# Design review: a minibinder for a DNA polymerase V subunit

A tryptophan on a beta strand is the landmark of this site on the target, the autoproteolytic subunit of translesion error-prone DNA polymerase V from Sphingobacteriales.

Target: MKEITLYKRGTAHTLIPLYAEAIHAGFESPAADYEEARIDLNDYVSKYPAATFFARVTGECMTGSGIYPNDLLVVDKSLTPQQGDIVVGIIDNEFILRSYFKQGNKEYLMPDNNYFKPIERSEVSHFEIWGVVPHSVLDQRRRNGARINRFEQALRR

Starting binder, 64 residues: SNEVIILLPGFEQFYLEISEDGKSVEIYDIEDDDALVAESNIEGMGPSEIIDFAFEVAEAVENQ

A model of the two together, with the target as the first chain:
């Protein structure tokens, strides 16, 4: 079915310039300024904007690769996974973040964090890769606490 | 639980999930306490088709 069921939205709504609103012909508004800023970021992190979506990290499975909760990932659904690529996929209707790793005839979704276990394709009934992550945007301010702690240790206070 | 939240460029206040039965995409509004604002059947769709369709769903939510 291709029908869309819409539910009533709440009244607490912050008006944010969106591409849909900025597409209206003849509209002269602050949305044009916001759209230009977004285009600059999108151009920097995406070669194929039509094939790109974003993912906000909520888990810790890739911290060894420097990816932490609240980081923003650029996901390119047009790329075919290569050995070692970080991918966003779905297993049992849950989105996962792992590195693609093929060894012999086996395919793995590898964590980069020893507290997480590898996932082998044969061990799951529904395993689909939705896209490859060529870029990540780190939330540097959320890293301040850990960074400050390392500096204090280095200074031996 | 999900290790990422899927966002759509131009519609970043919304995120998507796949229903527990795997048959629907669900759109939630981050700015409205994660309220479910749209749902649509995705049976027979691959990942690329689901993402493209999610943009259509997000646009429909904005236009009401």
């Amino acid at each position: 079915m291709k029908e869309i069921t819409l539910y009533k939205r709440g009244t607490a709504h912050t008006l944010i310039p969106l591409y849909a609103e900025a597409i209206h012909a003849g509209f002269e508004s602050p949305a044009a300024d916001y759209e230009e800023a977004r285009i600059d970021l999108n151009d920097y992190v995406s070669k194929y904007p039509a094939a790109t979506f974003f993912a906000r990290v909520t888990g810790e499975c890739m911290t060894g690769s420097g990816i932490y909760p609240n980081d923003l990932l650029v996901v390119d659904k047009s790329l075919t996974p290569q050995q070692g690529d970080i991918v966003v996929g779905i297993i049992d209707n849950e989105f996962i973040l792992r590195s693609y790793f093929k060894q012999g005839n086996k395919e793995y979704l590898m964590p980069d964090n020893n507290y997480f276990k590898p996932i082998e394709r044969s061990e799951v009934s529904h395993f689909e890769i939705w896209g490859v992550v060529p870029h990540s945007v780190l939330d540097q301010r959320r890293r301040n606490g850990a960074r400050i702690n390392r500096f204090e240790q280095a200074l031996r206070r | 639980s999900n290790e990422v939240i899927i966002l759509l460029p131009g519609f970043e206040q919304f995120y998507l999930e796949i229903s527990e039965d795997g048959k629907s995409v669900e759109i939630y509004d981050i700015e409205d306490d994660d309220a479910l604002v749209a749902e649509s059947n995705i049976e027979g769709m691959g990942p690329s088709e689901i993402i493209d369709f999610a943009f259509e769903v997000a646009e429909a939510v904005e236009n009401q």

Every structure and binding verdict here comes from computation, not experiment.

The binder's helix rests on that tryptophan, target Trp130. Its first strand pairs with target Phe54 and Arg56, and its fourth with target Thr5 and Tyr7. Each round makes two swaps in the incumbent, the best binder so far, so their separate effects can only be inferred.

## The paired strands and the N-terminal loop

Round 1 makes p.Val37Ala and p.Glu62Trp, and predicted binding is sharply reduced. Binder Val37 pairs its backbone with target Tyr7, while binder Glu62 has no steady partner. The variant cannot be placed reliably, perhaps because alanine supports a strand less well than branched valine.

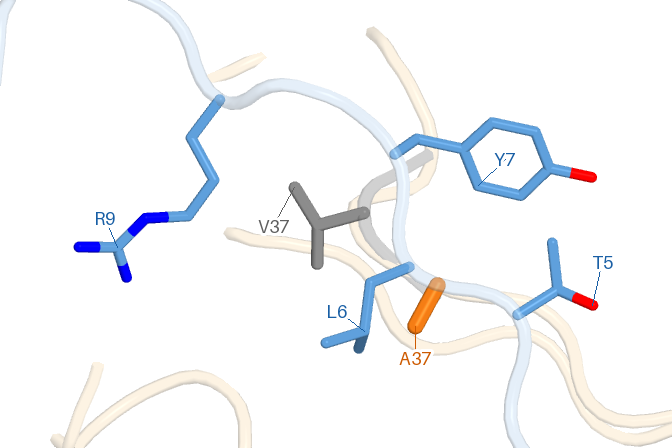
The p.Val37Ala swap, overlaid on the earlier pose near target Thr5, Tyr7 and Arg9, with the old side chain gray, the new orange and target residues blue. Here and below, any dashes link polar atoms that lie close in one sampled model; the description keeps to bonds found in a majority of the models.

In round 2, p.Glu3Gly with p.Ile5Glu makes the modelled interaction much weaker. Binder Glu3 forms a salt bridge with target Arg98 and hydrogen bonds to the backbones of target Thr58, Gly59, Phe95 and Leu97; binder Ile5 leans on target Thr58. No dependable pose remains, and either removing the first acid or charging the second position could be responsible.

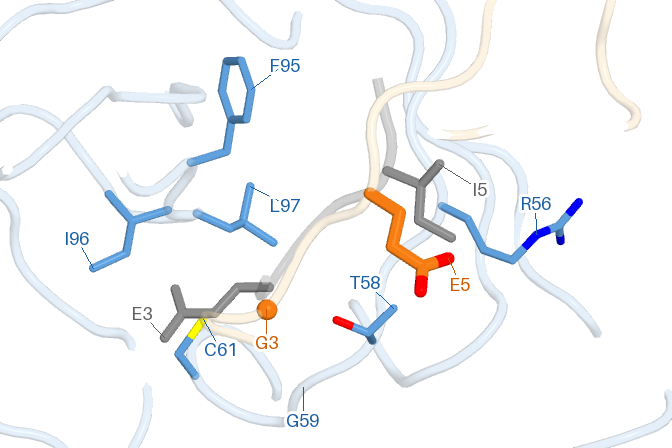
The p.Glu3Gly and p.Ile5Glu swaps beside target Arg56, Thr58, Phe95 and Leu97.

Round 3 brings p.Ile5Leu and p.Phe53Tyr, and predicted binding is improved. Binder Leu5 keeps isoleucine's backbone bond to target Arg56 and its packing against target Thr58. On the helix, Tyr53 retains target Lys2 but lets go of target Ile4. Binder Leu7 and Glu39 gain packing against target Arg56 and Tyr7 respectively, suggesting better-seated strands. Both swaps carry forward.

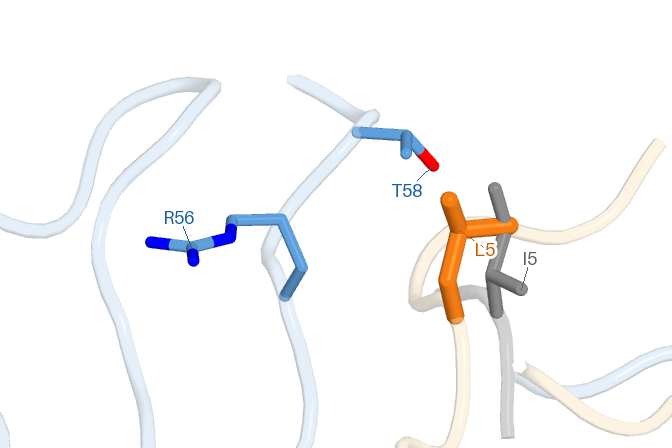
The p.Ile5Leu swap beside target Arg56 and Thr58.

Round 4, with p.Leu5Phe and p.Glu17Arg, is expected to hurt badly. Binder Leu5 fits against target Thr58, whereas binder Glu17 only grazes target Phe95. An aromatic ring may crowd the paired strands, though the variant yields no trustworthy pose to show it.

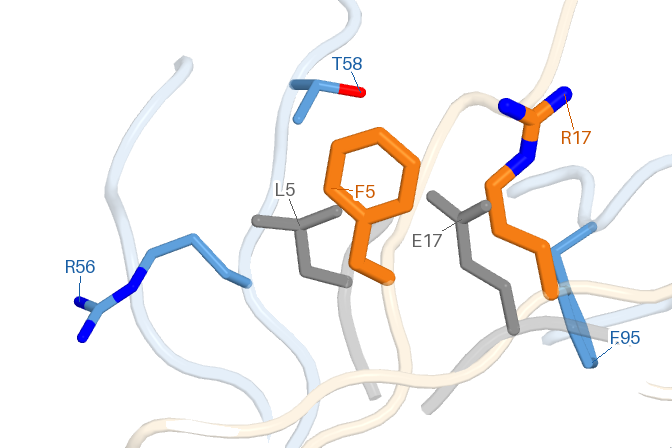
The p.Leu5Phe and p.Glu17Arg swaps with target Arg56, Thr58 and Phe95.

With p.Ser1Ala and p.Glu3Lys in round 5, predicted binding falls steeply. Binder Ser1 bonds to target Glu94 through its backbone, which alanine could also do. Lysine is the likelier cause of the unsettled pose, since it replaces the acidic partner of target Arg98 with a positive charge.

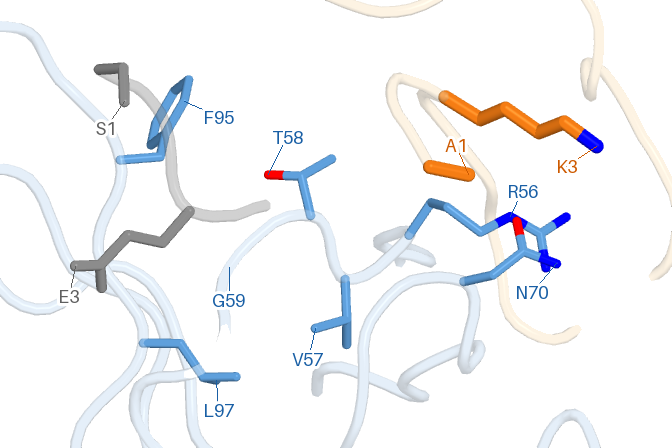
The p.Glu3Lys and p.Ser1Ala swaps, overlaid on the earlier pose, with target Thr58, Gly59 and Phe95.

## The helix, the fourth strand and their surroundings

Round 6 tries p.Ser40Tyr and p.Pro47Leu, and the modelled interaction gets weaker. Binder Tyr40 still touches target Ile4 but loses serine's hydrogen bond to the backbone of target Glu3. Binder Leu47 keeps target Trp130 and loses target Glu128, and neighbouring binder Ser48 no longer bonds to target Lys77. New packing against target Arg56 and Leu6 apparently fails to compensate.

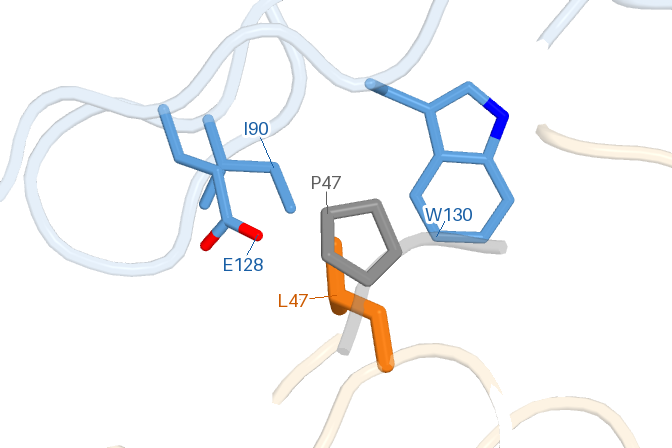
The p.Pro47Leu swap near target Ile90, Glu128 and Trp130.

In round 7, p.Ala38Pro and p.Glu43Lys greatly reduce predicted binding. Both original residues merely brush the target, yet the variant has no convincing pose. Binder Ala38 lies between the residues that pair with target Tyr7 and Thr5, so proline, with its constrained backbone and missing amide hydrogen, probably distorts that strand.

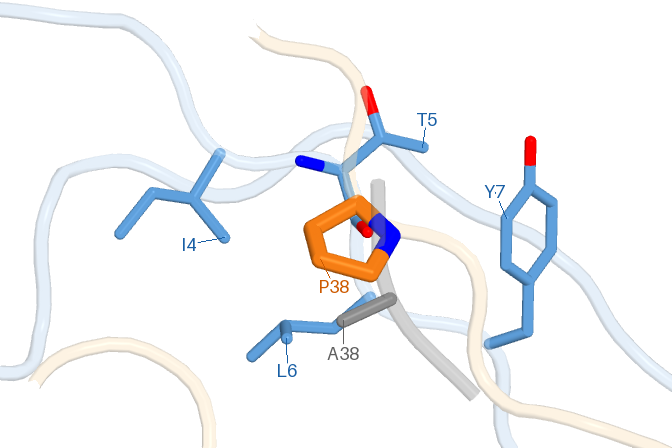
The p.Ala38Pro swap, overlaid on the earlier pose, along target Ile4 to Tyr7.

Round 8 combines p.Ser24Asp and p.Asp33Asn, and is expected to help. Neither position, in the third strand and a loop respectively, holds a target contact before or after. Binder Glu3 and Leu7 even lose packing against target Cys61 and Arg56 respectively, so the contacts do not explain the gain. Both swaps join the incumbent.

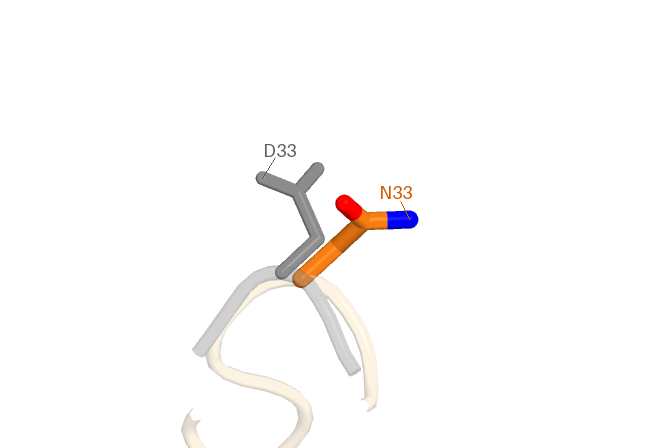
The p.Asp33Asn swap, with no target residue close enough to draw.

## The first and second strands

Round 9 introduces p.Ile18Pro and p.Glu62Gln, and the modelled interaction gets far weaker. Binder Ile18 nestles among target Ile90, Asn93, Phe95 and Trp130, and the incumbent's Glu62 now forms a salt bridge with target Arg9. The variant's placement is uncertain: proline may disrupt the second strand and its packing, and neutral glutamine cannot keep the bridge.

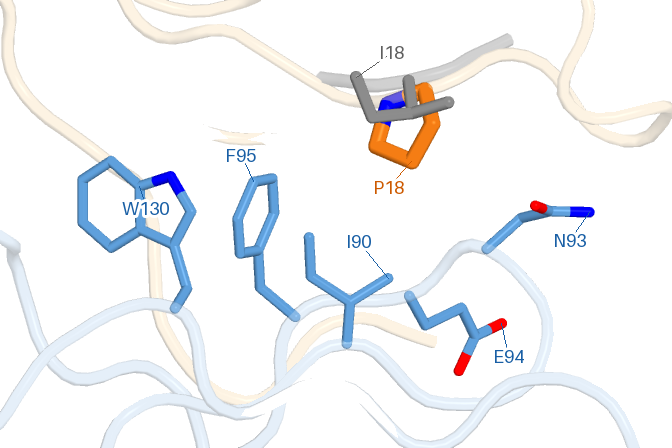
The p.Ile18Pro swap among target Ile90, Asn93, Phe95 and Trp130.

Under p.Leu7Phe and p.Asp21Ser in round 10, predicted binding is heavily reduced. Binder Phe7 keeps leucine's backbone bond and packing with target Phe54 and also reaches target Arg56; binder position 21 still just skims target Asn93. However, the binder shifts, and its Asp32 and Leu36 lose target Gly10 and Tyr7 respectively. The larger ring may gain local contact at the expense of the overall fit.

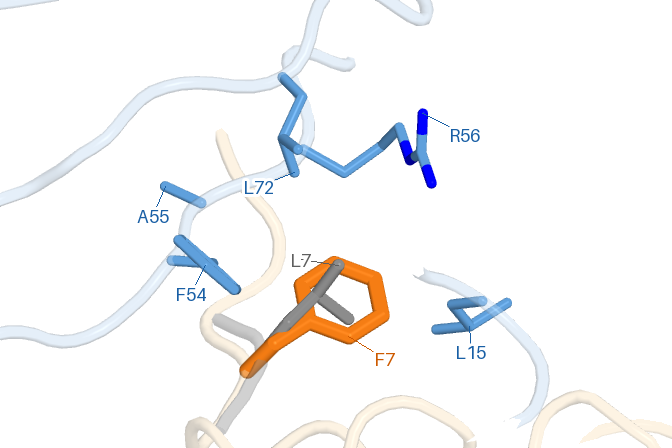
The p.Leu7Phe swap near target Leu15, Phe54, Arg56 and Leu72.

Round 11 pairs p.Glu3Ile with p.Leu5Thr, and is expected to hurt severely. Isoleucine cannot form the salt bridge to target Arg98, and threonine offers target Thr58 less nonpolar surface than leucine. Either could explain why no reliable pose emerges.

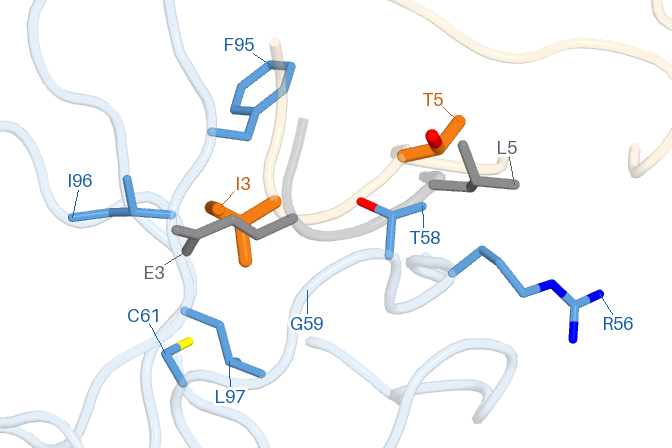
The p.Glu3Ile and p.Leu5Thr swaps beside target Arg56, Thr58 and Ile96.

In round 12, p.Val4Ala and p.Val37Glu leave the modelled interaction much weaker. Binder Val4 sits against target Ala55, Arg56, Phe95 and Leu97, a largely nonpolar patch that alanine would fill poorly. Binder Val37 pairs with target Tyr7 and touches target Arg9. As in round 1, its replacement accompanies an unresolved pose, possibly through poorer strand support.

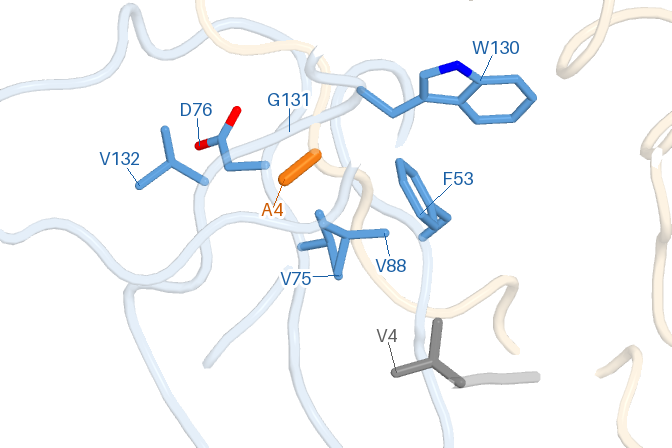
The p.Val4Ala swap, overlaid on the earlier pose, with target Phe53, Val88 and Trp130.

Round 13 makes p.Phe14Tyr and p.Ala58Leu, and the modelled interaction gets stronger. Binder Phe14 scarcely reaches target Arg9, whereas tyrosine, with its added hydroxyl, hydrogen bonds to it. Binder position 58 has no steady target contact either way, though leucine might stabilize the helix. The incumbent takes both swaps.

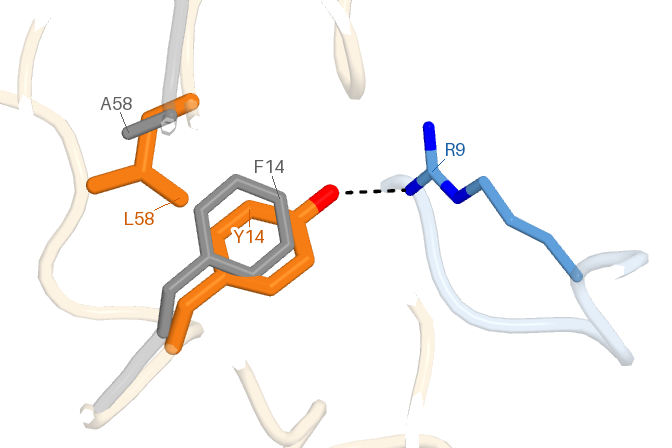
The p.Phe14Tyr and p.Ala58Leu swaps with target Arg9.

With p.Glu3Ile and p.Glu12Tyr in round 14, predicted binding drops sharply. The pose shifts, and binder Ile3 settles against target Ala55, Val88 and Phe95, giving up the salt bridge and most of glutamate's hydrogen bonds. Binder Val4 loses its packing against target Ala55 and Arg56 and takes up backbone pairing with the latter, suggesting a slipped strand. Where binder Glu12 only grazes target Phe54, tyrosine packs against it and bonds to target His24 and Thr52, apparently without offsetting the losses.

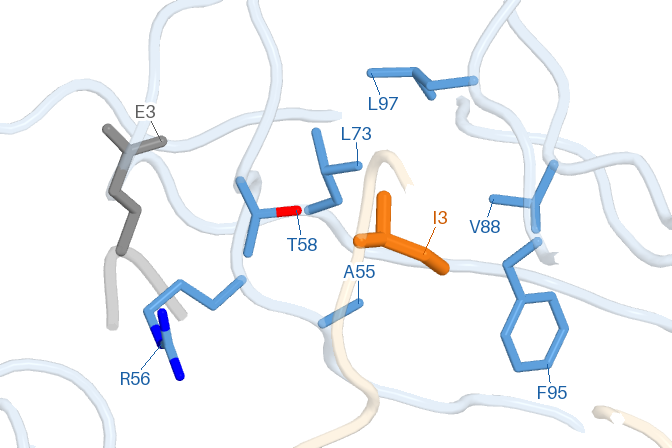
The p.Glu3Ile swap, with the old binder overlaid on the new pose, near target Ala55, Val88 and Phe95.

## The strand edges and the loop before the fourth strand

Round 15 applies p.Leu5Ile and p.Asn33Asp, and predicted binding is reduced. Both restore starting residues. Binder Ile5 keeps the backbone bond but packs against target Arg56 instead of Thr58, while binder position 33 remains without a partner. This agrees with rounds 3 and 8 without showing which position matters.

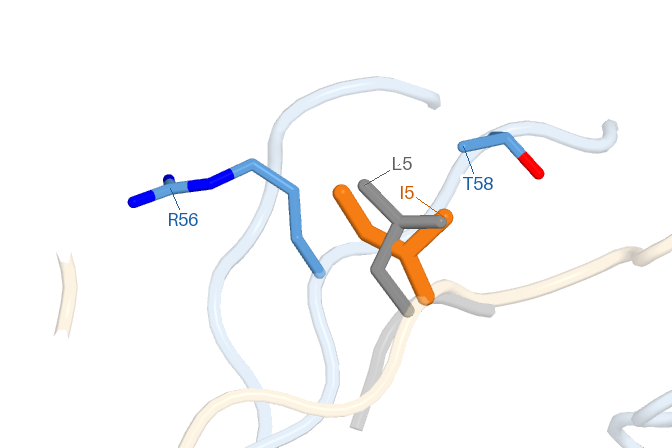
The p.Leu5Ile swap beside target Arg56 and Thr58.

Round 16, with p.Glu31Asn and p.Ser40Ile, is expected to hurt. The shorter binder Asn31 loses glutamate's hydrogen bond and packing with target Thr14. Binder Ile40, lacking a hydroxyl, loses the bond to target Glu3, although binder Asn41 picks up backbone pairing there. Together with round 6, this suggests that binder position 40 suits a small polar residue.

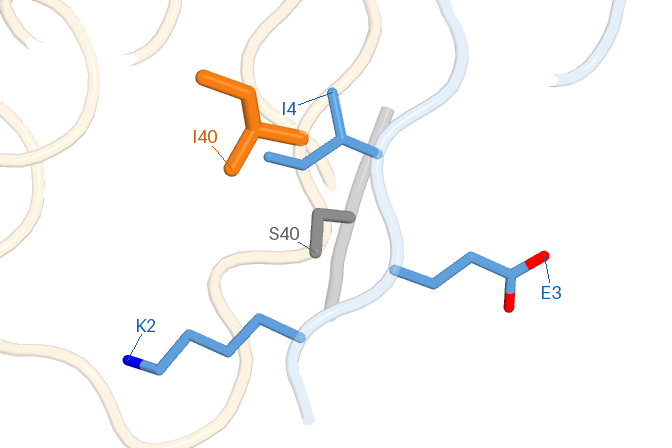
The p.Ser40Ile swap near target Lys2, Glu3 and Ile4.

## The whole interface

The best design is the incumbent from round 13, with predicted binding greatly improved over the start. It carries p.Ile5Leu, p.Phe14Tyr, p.Ser24Asp, p.Asp33Asn, p.Phe53Tyr and p.Ala58Leu.

Final binder: SNEVLILLPGFEQYYLEISEDGKDVEIYDIEDNDALVAESNIEGMGPSEIIDYAFEVLEAVENQ

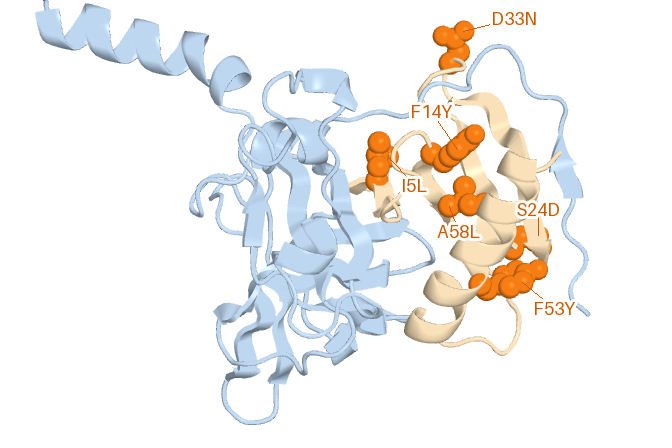
The final complex, target pale blue and binder pale orange, with side chains that differ from the start as orange spheres.

The predictions favor a binder that pairs backbones with two target strands, at Phe54 and Arg56 and at Thr5 and Tyr7. The most consistent side-chain signal is glutamate at binder position 3, facing target Arg98: every round replacing it fares far worse, though always alongside another swap. Along the binder's strands, the favored residues are medium-sized and aliphatic: valine at 4 and 37, leucine at 5 and 7, and isoleucine at 18. On the helix, binder Pro47, Ile50 and Ile51 cover target Trp130, though the two isoleucines go untested.

Around that core, the favored design offers polar partners: binder Ser40 for the backbone of target Glu3, binder Glu31 for target Thr14, and binder Tyr14 and Glu62 for target Arg9. Within the limits of paired swaps, the predictions argue against proline in the binder's contacting strands, aromatic bulk at its positions 5 and 7, larger residues at 40, and giving up the acid at 3.